Q: The target is a putative phage-associated protein from bacteria.

Target sequence: MTTARDVAEYILQLADSEVSDNDVTNLKLQKLVYYVQGFHLAMFDKTVFSDPIAPWQYGPVVSELYHTYKENGGSVIKPTAEYTPTEAFSEEQENLIKEVFNVYGQFSAWKLRDMTHQELPWIEADELKLPEIKVETMRTFFKDHIN

Starting nanobody, numbered sequentially along its chain: QVQLQESGGGLVQAGGSLRLSCAASGSIYGIFYAGWYRQAPGKEREFVAGIKWGGRTNYADSVKGRFTISRDNAKNTVYLQMNSLKPEDTAVYYCAVGNALIVDVDLYNLDDYDYWGQGTQVTVSS

Here is the predicted structure of the unmutated complex.
Amino acid sequence: MTTARDVAEYILQLADSEVSDNDVTNLKLQKLVYYVQGFHLAMFDKTVFSDPIAPWQYGPVVSELYHTYKENGGSVIKPTAEYTPTEAFSEEQENLIKEVFNVYGQFSAWKLRDMTHQELPWIEADELKLPEIKVETMRTFFKDHIN
Amino acid sequence: QVQLQESGGGLVQAGGSLRLSCAASGSIYGIFYAGWYRQAPGKEREFVAGIKWGGRTNYADSVKGRFTISRDNAKNTVYLQMNSLKPEDTAVYYCAVGNALIVDVDLYNLDDYDYWGQGTQVTVSS
Repeated sequence: MTTARDVAEYILQLADSEVSDNDVTNLKLQKLVYYVQGFHLAMFDKTVFSDPIAPWQYGPVVSELYHTYKENGGSVIKPTAEYTPTEAFSEEQENLIKEVFNVYGQFSAWKLRDMTHQELPWIEADELKLPEIKVETMRTFFKDHIN
Repeated sequence: QVQLQESGGGLVQAGGSLRLSCAASGSIYGIFYAGWYRQAPGKEREFVAGIKWGGRTNYADSVKGRFTISRDNAKNTVYLQMNSLKPEDTAVYYCAVGNALIVDVDLYNLDDYDYWGQGTQVTVSS
């Protein structure tokens, strides 16, 4: 199984290879990783990573992944040189990550936070004070998105 | 950018069948919803059938039971099987797609589709 860091590093490679102003900071990266998991659940009925997602006030965050990039502070993150993923993504998974980056990567971290605060997965976890966002709430919410 | 190529149109007698194909190419990454629309001379383009990425389908009342929309995600191709064709089915048929990650898609609303094919003529003679 791939990890949240495998997804994050793939996104960073996409951002690094494009001539764009879609710079990716730590909190923005967390939101993009969250959206990849949500749509992966919707499309493939399973998670792309097993890392829990916490309902922070700054939006959904994979806490361990946030720590991985904490030395960047609020600065743009470059992909890790010679990063080796746990396993290769399938072509369908790569297509999903690319499309999430195309659609959601255009928004700022602040805008993505605002968007997630209006969506049931974060709202439920925040209102019920859950330590993590429920996978089944994400599955249902994101399935309704694409059906 | 996405390019759509329809094929499979032609002339057929009433009661006959045709299968239309729409091959999608470009940067849509296979993550799309699709629709078939048709336009007869002097009329507005009208909805025929639509299919979401997840496979849910919708049909215009005039074609229910006769037409079937399907998709082959490996080939990025959408199909319209048209059975029991009638002269009133005569039209130019257009396929259309949009990005499946966009919220609140209405398959019946032609403004919700981002990319359109050039159309293929279907003519049903009596």

A: All structures and outcomes here are computed rather than measured, with each substitution's effect inferred from a model of the complex.

Q: The first variant changes W to Y at position 53 in the binder's CDR2, where tryptophan rests against target M43 and I146. What happens?

A: It comes out ahead in the prediction and becomes the working design. Tyrosine keeps both contacts, and binder R56 now leans on target N147. The smaller ring may cover this hydrophobic patch while letting the loop settle closer.

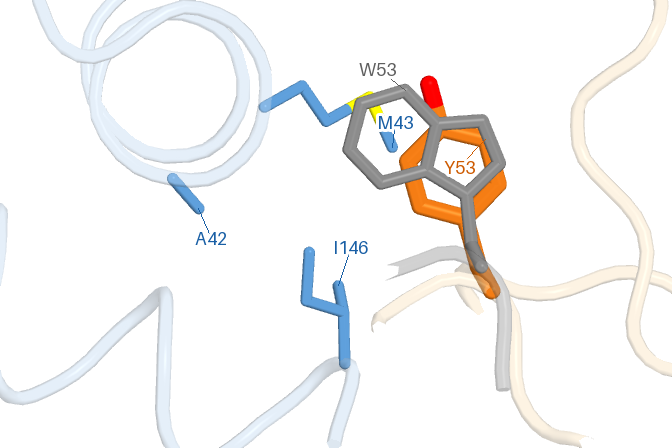
W to Y at position 53 beside target A42, M43 and I146, with the old side chain gray, the new one orange and target residues blue. Each close-up shows one of several predicted models, with close polar atoms joined by dashes; the text counts only contacts that most of the models share.

Q: What about A to H at position 100 in CDR3? The alanine only grazes target I146.

A: That is predicted to be very damaging, so alanine stays. The model finds no reliable placement for the binder. Histidine may be hard to accommodate with the surrounding residues as they are.

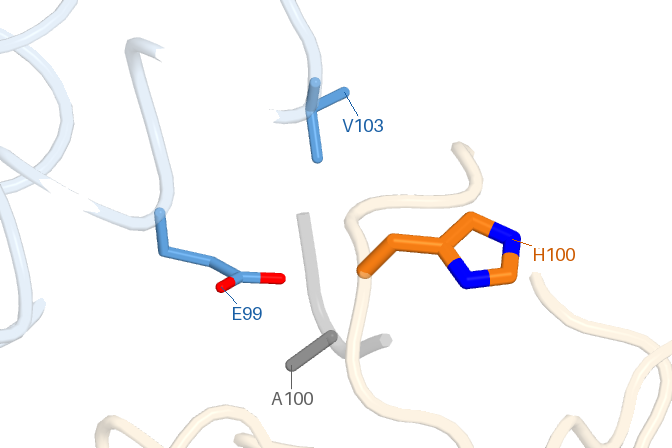
A to H at position 100, overlaid on the earlier pose, with target E99 and V103.

Q: Next come Y to W at position 53, G to L at 54, N to D at 58 and V to P at 103. Y53 contacts target M43 and I146, G54 brushes I146 and N147, N58 has no lasting contact, and binder V103 lies against target H145.

A: This variant is far less likely to bind, by the model, and is dropped. It has no convincing pose. Leucine might crowd the target's C-terminal end where glycine fits, but the blame cannot be assigned to one substitution.

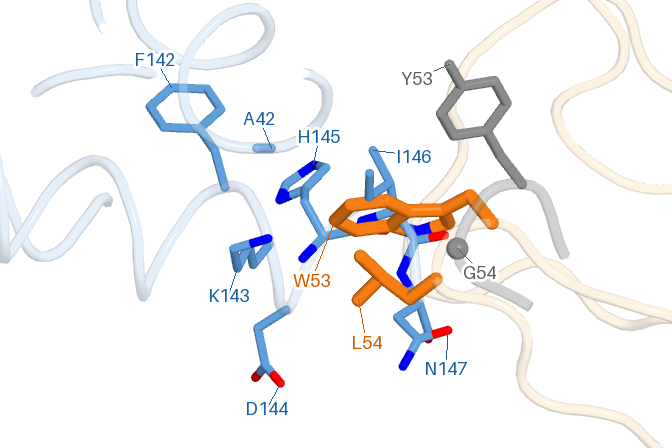
Y to W at 53 and G to L at 54, overlaid on the earlier pose, with target A42 and F142 through N147.

Q: And R to K at position 56 in CDR2? The arginine lies against target N147 and hydrogen-bonds to it through its own backbone.

A: The substitution is expected to hurt, and arginine remains. The pose becomes uncertain. Lysine keeps the positive charge, so arginine's broad, flat tip and greater reach may be what suits the end of the target chain.

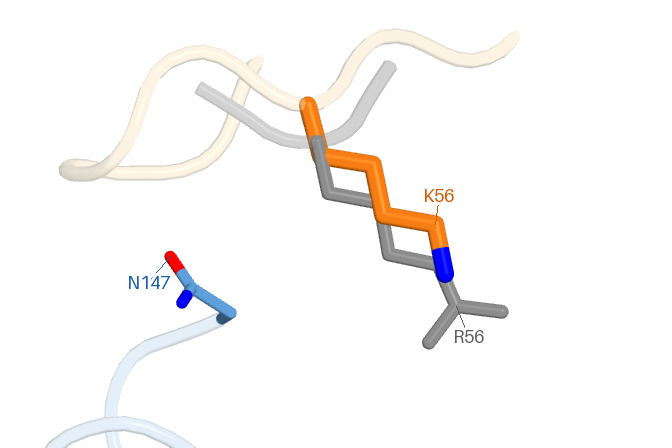
R to K at position 56, with target N147.

Q: How does N to A at position 99 fare? This CDR3 asparagine touches target E99 and forms a hydrogen bond with it.

A: It falls far behind in the prediction and is not kept. No dependable pose emerges, plausibly because alanine removes a hydrogen-bond donor for the glutamate and nothing replaces it.

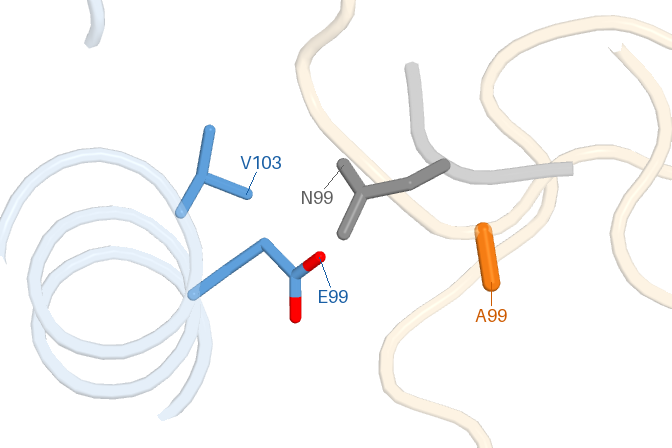
N to A at position 99, with target E99 and V103.

Q: Another variant combines V to P at position 103, D to N at 104 and L to E at 110, all in CDR3. Only the valine has a steady contact, with target H145.

A: The combination is predicted to be advantageous and becomes the working design. Proline still meets H145, while binder N104 and E110 make no lasting contact. Proline may stiffen the loop, but the contacts do not explain the gain or single out a substitution.

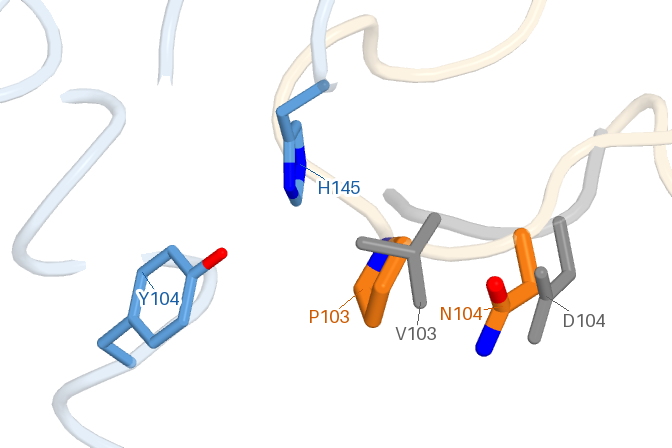
V to P at 103 and D to N at 104, with target Y104 and H145.

Q: In this new setting, what does A to H at position 100 do? The alanine now skims target H145 and I146.

A: It is again predicted to diminish binding sharply and is set aside. The binder has no reliable pose, so the changes farther along CDR3 apparently do not help it accept histidine.

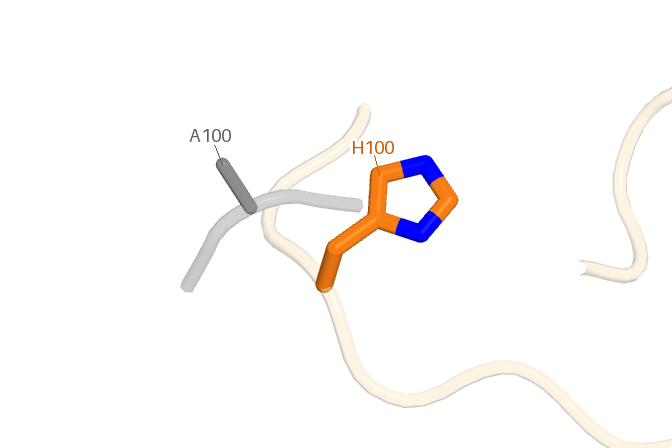
A to H at position 100, with no target residue near enough to draw.

Q: Take S to G at position 27 in CDR1, Y to P at 53, G to E at 54 and P to R at 103. S27 grazes target E99, Y53 covers M43 and I146, G54 shares a backbone hydrogen bond with I146, and P103 contacts H145.

A: The variant is much less likely to bind, by the model, and the working design stands. No trustworthy pose remains. Losing the aromatic ring and the flexible glycine could disrupt CDR2, though these effects are not separated from the others.

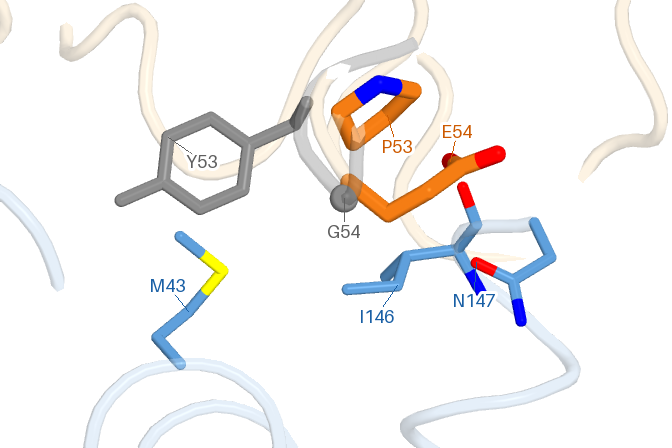
Y to P at 53 and G to E at 54, with target M43, I146 and N147.

Q: What of N to A at position 99 in the current working design? The asparagine still touches and hydrogen-bonds to target E99.

A: Once more it is expected to hurt badly, and it is rejected. The model cannot place the binder with confidence, consistent with E99 needing a polar partner.

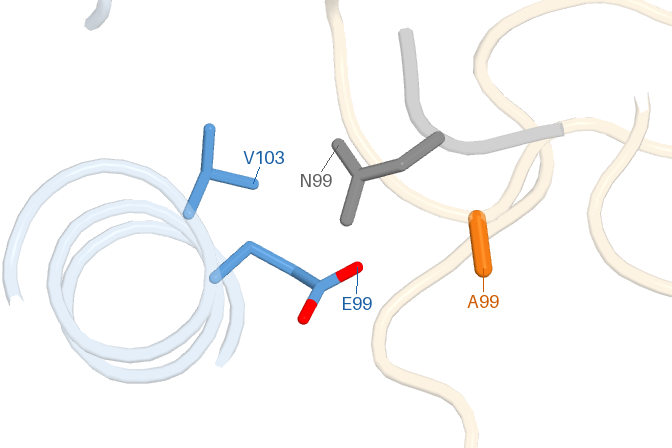
N to A at position 99, overlaid on the earlier pose, with target E99 and V103.

Q: Now consider G to F at position 30 in CDR1, N to A at 99, A to H at 100 and I to L at 102. G30 has no stable contact, N99 bonds to target E99, A100 brushes H145 and I146, and I102 brushes target V103 and H145.

A: Together they are predicted to boost binding, and this becomes the working design. The pose shifts. Binder F30 spreads over target M43, F44, N95 and L96, and H100 takes over the hydrogen bond to E99, while A99 and L102 touch the target only lightly. Binder F32 now meets M43 and E99, and the L101 backbone bonds to E99. Binder Y29 loses E99, and I31 loses both L96 and E99.

Two substitutions that are damaging alone thus succeed in company. Perhaps alanine makes room, histidine replaces the lost donor and phenylalanine anchors the new pose, but none can take the credit alone.

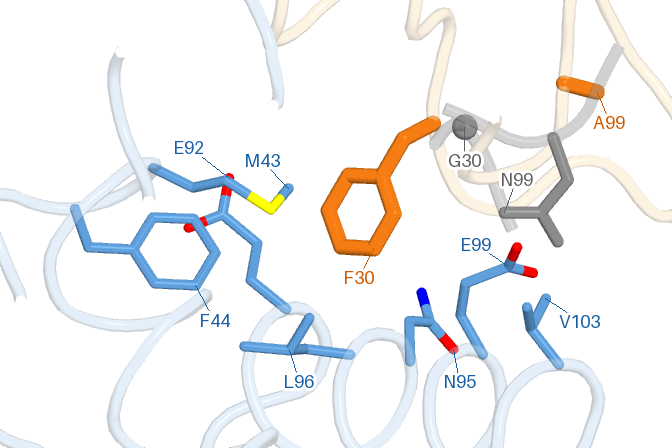
G to F at 30 and N to A at 99, with target M43, F44, E92, N95, L96, E99 and V103.

Q: What about F to Y at position 32, the CDR1 ring against target M43 and E99?

A: It is predicted to be highly damaging, so phenylalanine stays. Tyrosine touches the same residues, leaving the loss unexplained by contacts. Its hydroxyl may be costly to bury here.

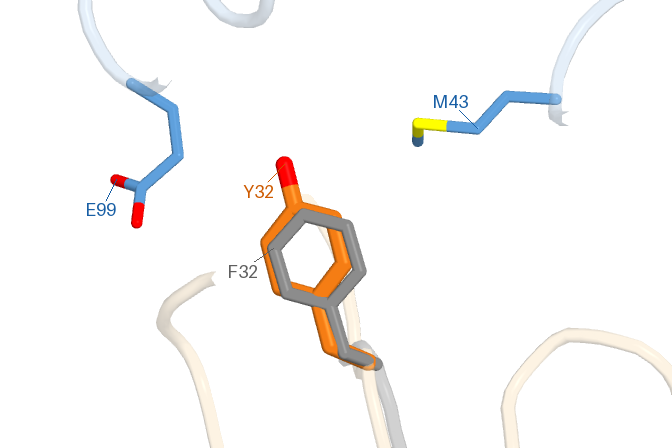
F to Y at position 32, with target M43 and E99.

Q: And H to L at position 100, where histidine rests on target E99 and hydrogen-bonds to it?

A: This comes out far behind in the prediction and is discarded. Leucine contacts target V103 instead, and binder L101 gains target Y104. Those greasy contacts apparently cannot make up for the lost bond to the glutamate.

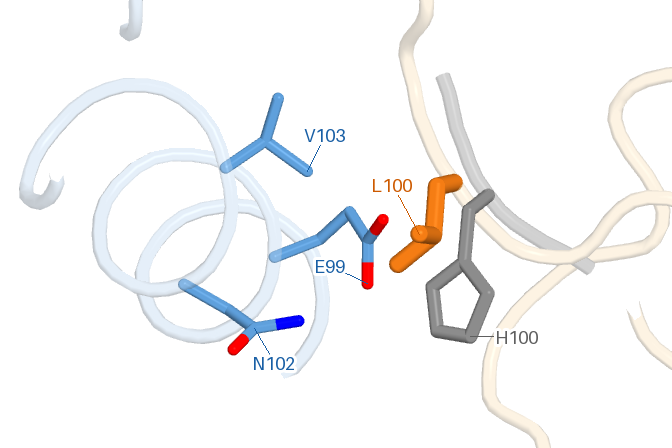
H to L at position 100, with target E99, N102 and V103.

Q: What follows from A to N at position 99? The alanine has only a glancing contact with target E99.

A: Restoring asparagine is expected to hurt, and alanine is retained. The asparagine merely grazes E99, without its former hydrogen bond. The backbones of binder G54 and G55 gain bonds to target I146 and N147, but Y29 loses target K98. With H100 serving the glutamate, a small residue seems to fit better next door.

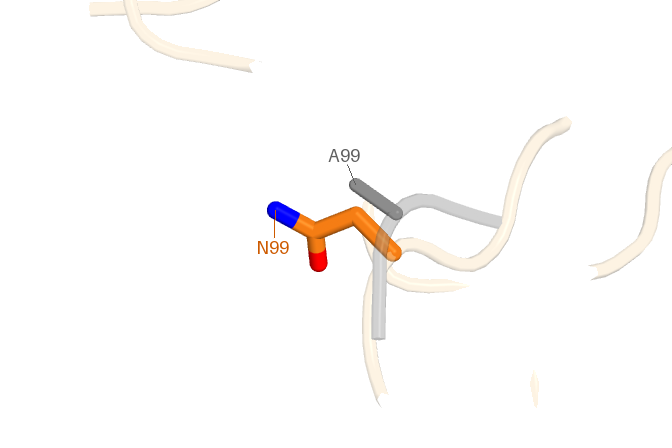
A to N at position 99, with no target residue near enough to draw.

Q: How about G to R at position 55 in CDR2, which just reaches target N147?

A: It is predicted to be tolerated, with no clear gain, so glycine stays. Arginine also only brushes N147, although binder Y53 gains a backbone hydrogen bond with target I146. The long side chain probably points toward solvent.

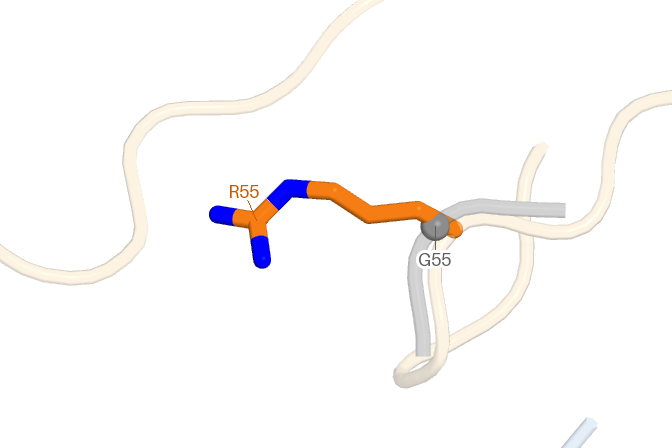
G to R at position 55, with no target residue near enough to draw.

Q: And G to R at position 98, a CDR3 residue with no steady target contact?

A: This is expected to help and joins the working design. Arginine makes no lasting contact either, but binder L101 gains target Y104, the L102 backbone bonds to target H145, and P103 meets target V103. The effect looks indirect, perhaps because replacing glycine steadies the loop.

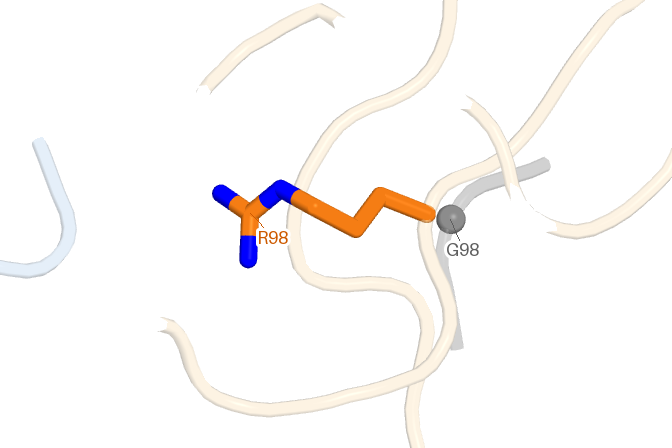
G to R at position 98, with no target residue near enough to draw.

Q: What about Y to Q at position 53, G to A at 55 and L to F at 102? Y53 sits on target M43 and I146, G55 skims N147, and the L102 backbone bonds to H145.

A: The set is predicted to diminish binding greatly and is not adopted. Glutamine keeps I146 but loses M43, alanine has no steady contact, and phenylalanine gives up the H145 bond and grazes target Y104. Binder L101 gains target V100, but F30 loses F44 and R56 loses its backbone bond to N147. Thinner hydrophobic cover and lost hydrogen bonds could both contribute.

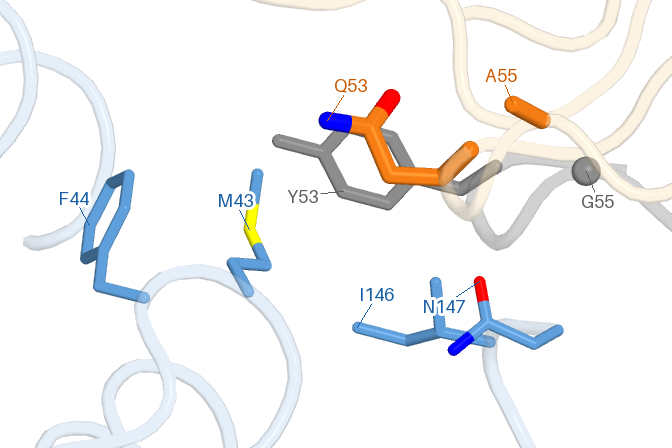
Y to Q at 53 and G to A at 55, with target M43, F44, I146 and N147.

Q: Which design is best overall?

A: The working design with R98 comes out far ahead of the start in the prediction, with a confidently modelled interface. It carries F30, Y53, R98, A99, H100, L102, P103, N104 and E110.

Its sequence: QVQLQESGGGLVQAGGSLRLSCAASGSIYFIFYAGWYRQAPGKEREFVAGIKYGGRTNYADSVKGRFTISRDNAKNTVYLQMNSLKPEDTAVYYCAVRAHLLPNVDLYNEDDYDYWGQGTQVTVSS

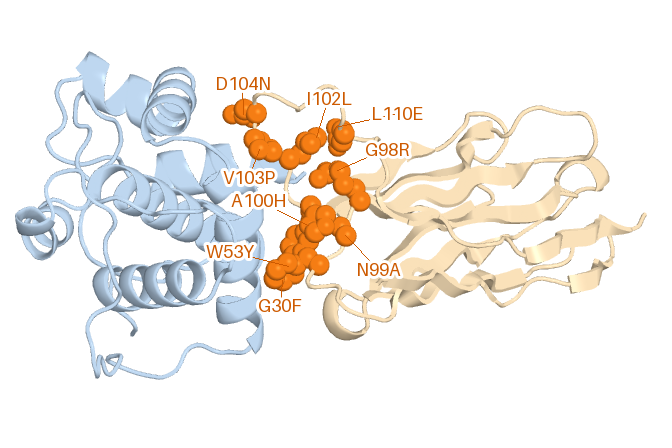
The final complex, with the target pale blue, the binder pale orange and side chains that differ from the start as orange spheres.

Q: What does this target want from a binder?

A: The predictions favor aromatic cover around target M43. Binder F30 also reaches F44, N95 and L96, F32 reaches E99, and Y53 reaches I146, while Y29 lies on nearby N95 and K98. They also favor a hydrogen-bond partner for target E99, here H100 beside a small A99.

In the final model, nonpolar binder L101 lies on target F39, E99 and Y104, and P103 on target V103, Y104 and F107. Polar groups meet the rest: binder K52 and R56 bond to N147, the L102 backbone to H145, and N104 to E119 and H145. Arginine at 98 is favored despite making no steady contact.

The predictions argue against tyrosine at 32, lysine at 56, leucine in place of H100, and leaving E99 without a partner. Variants that remove the ring at 53 or the glycine at 54 also fare badly, though always alongside other substitutions. Positions 99 and 100 are best chosen together with their surroundings, since the alanine and histidine favored in the final pose are each predicted to be damaging when introduced alone.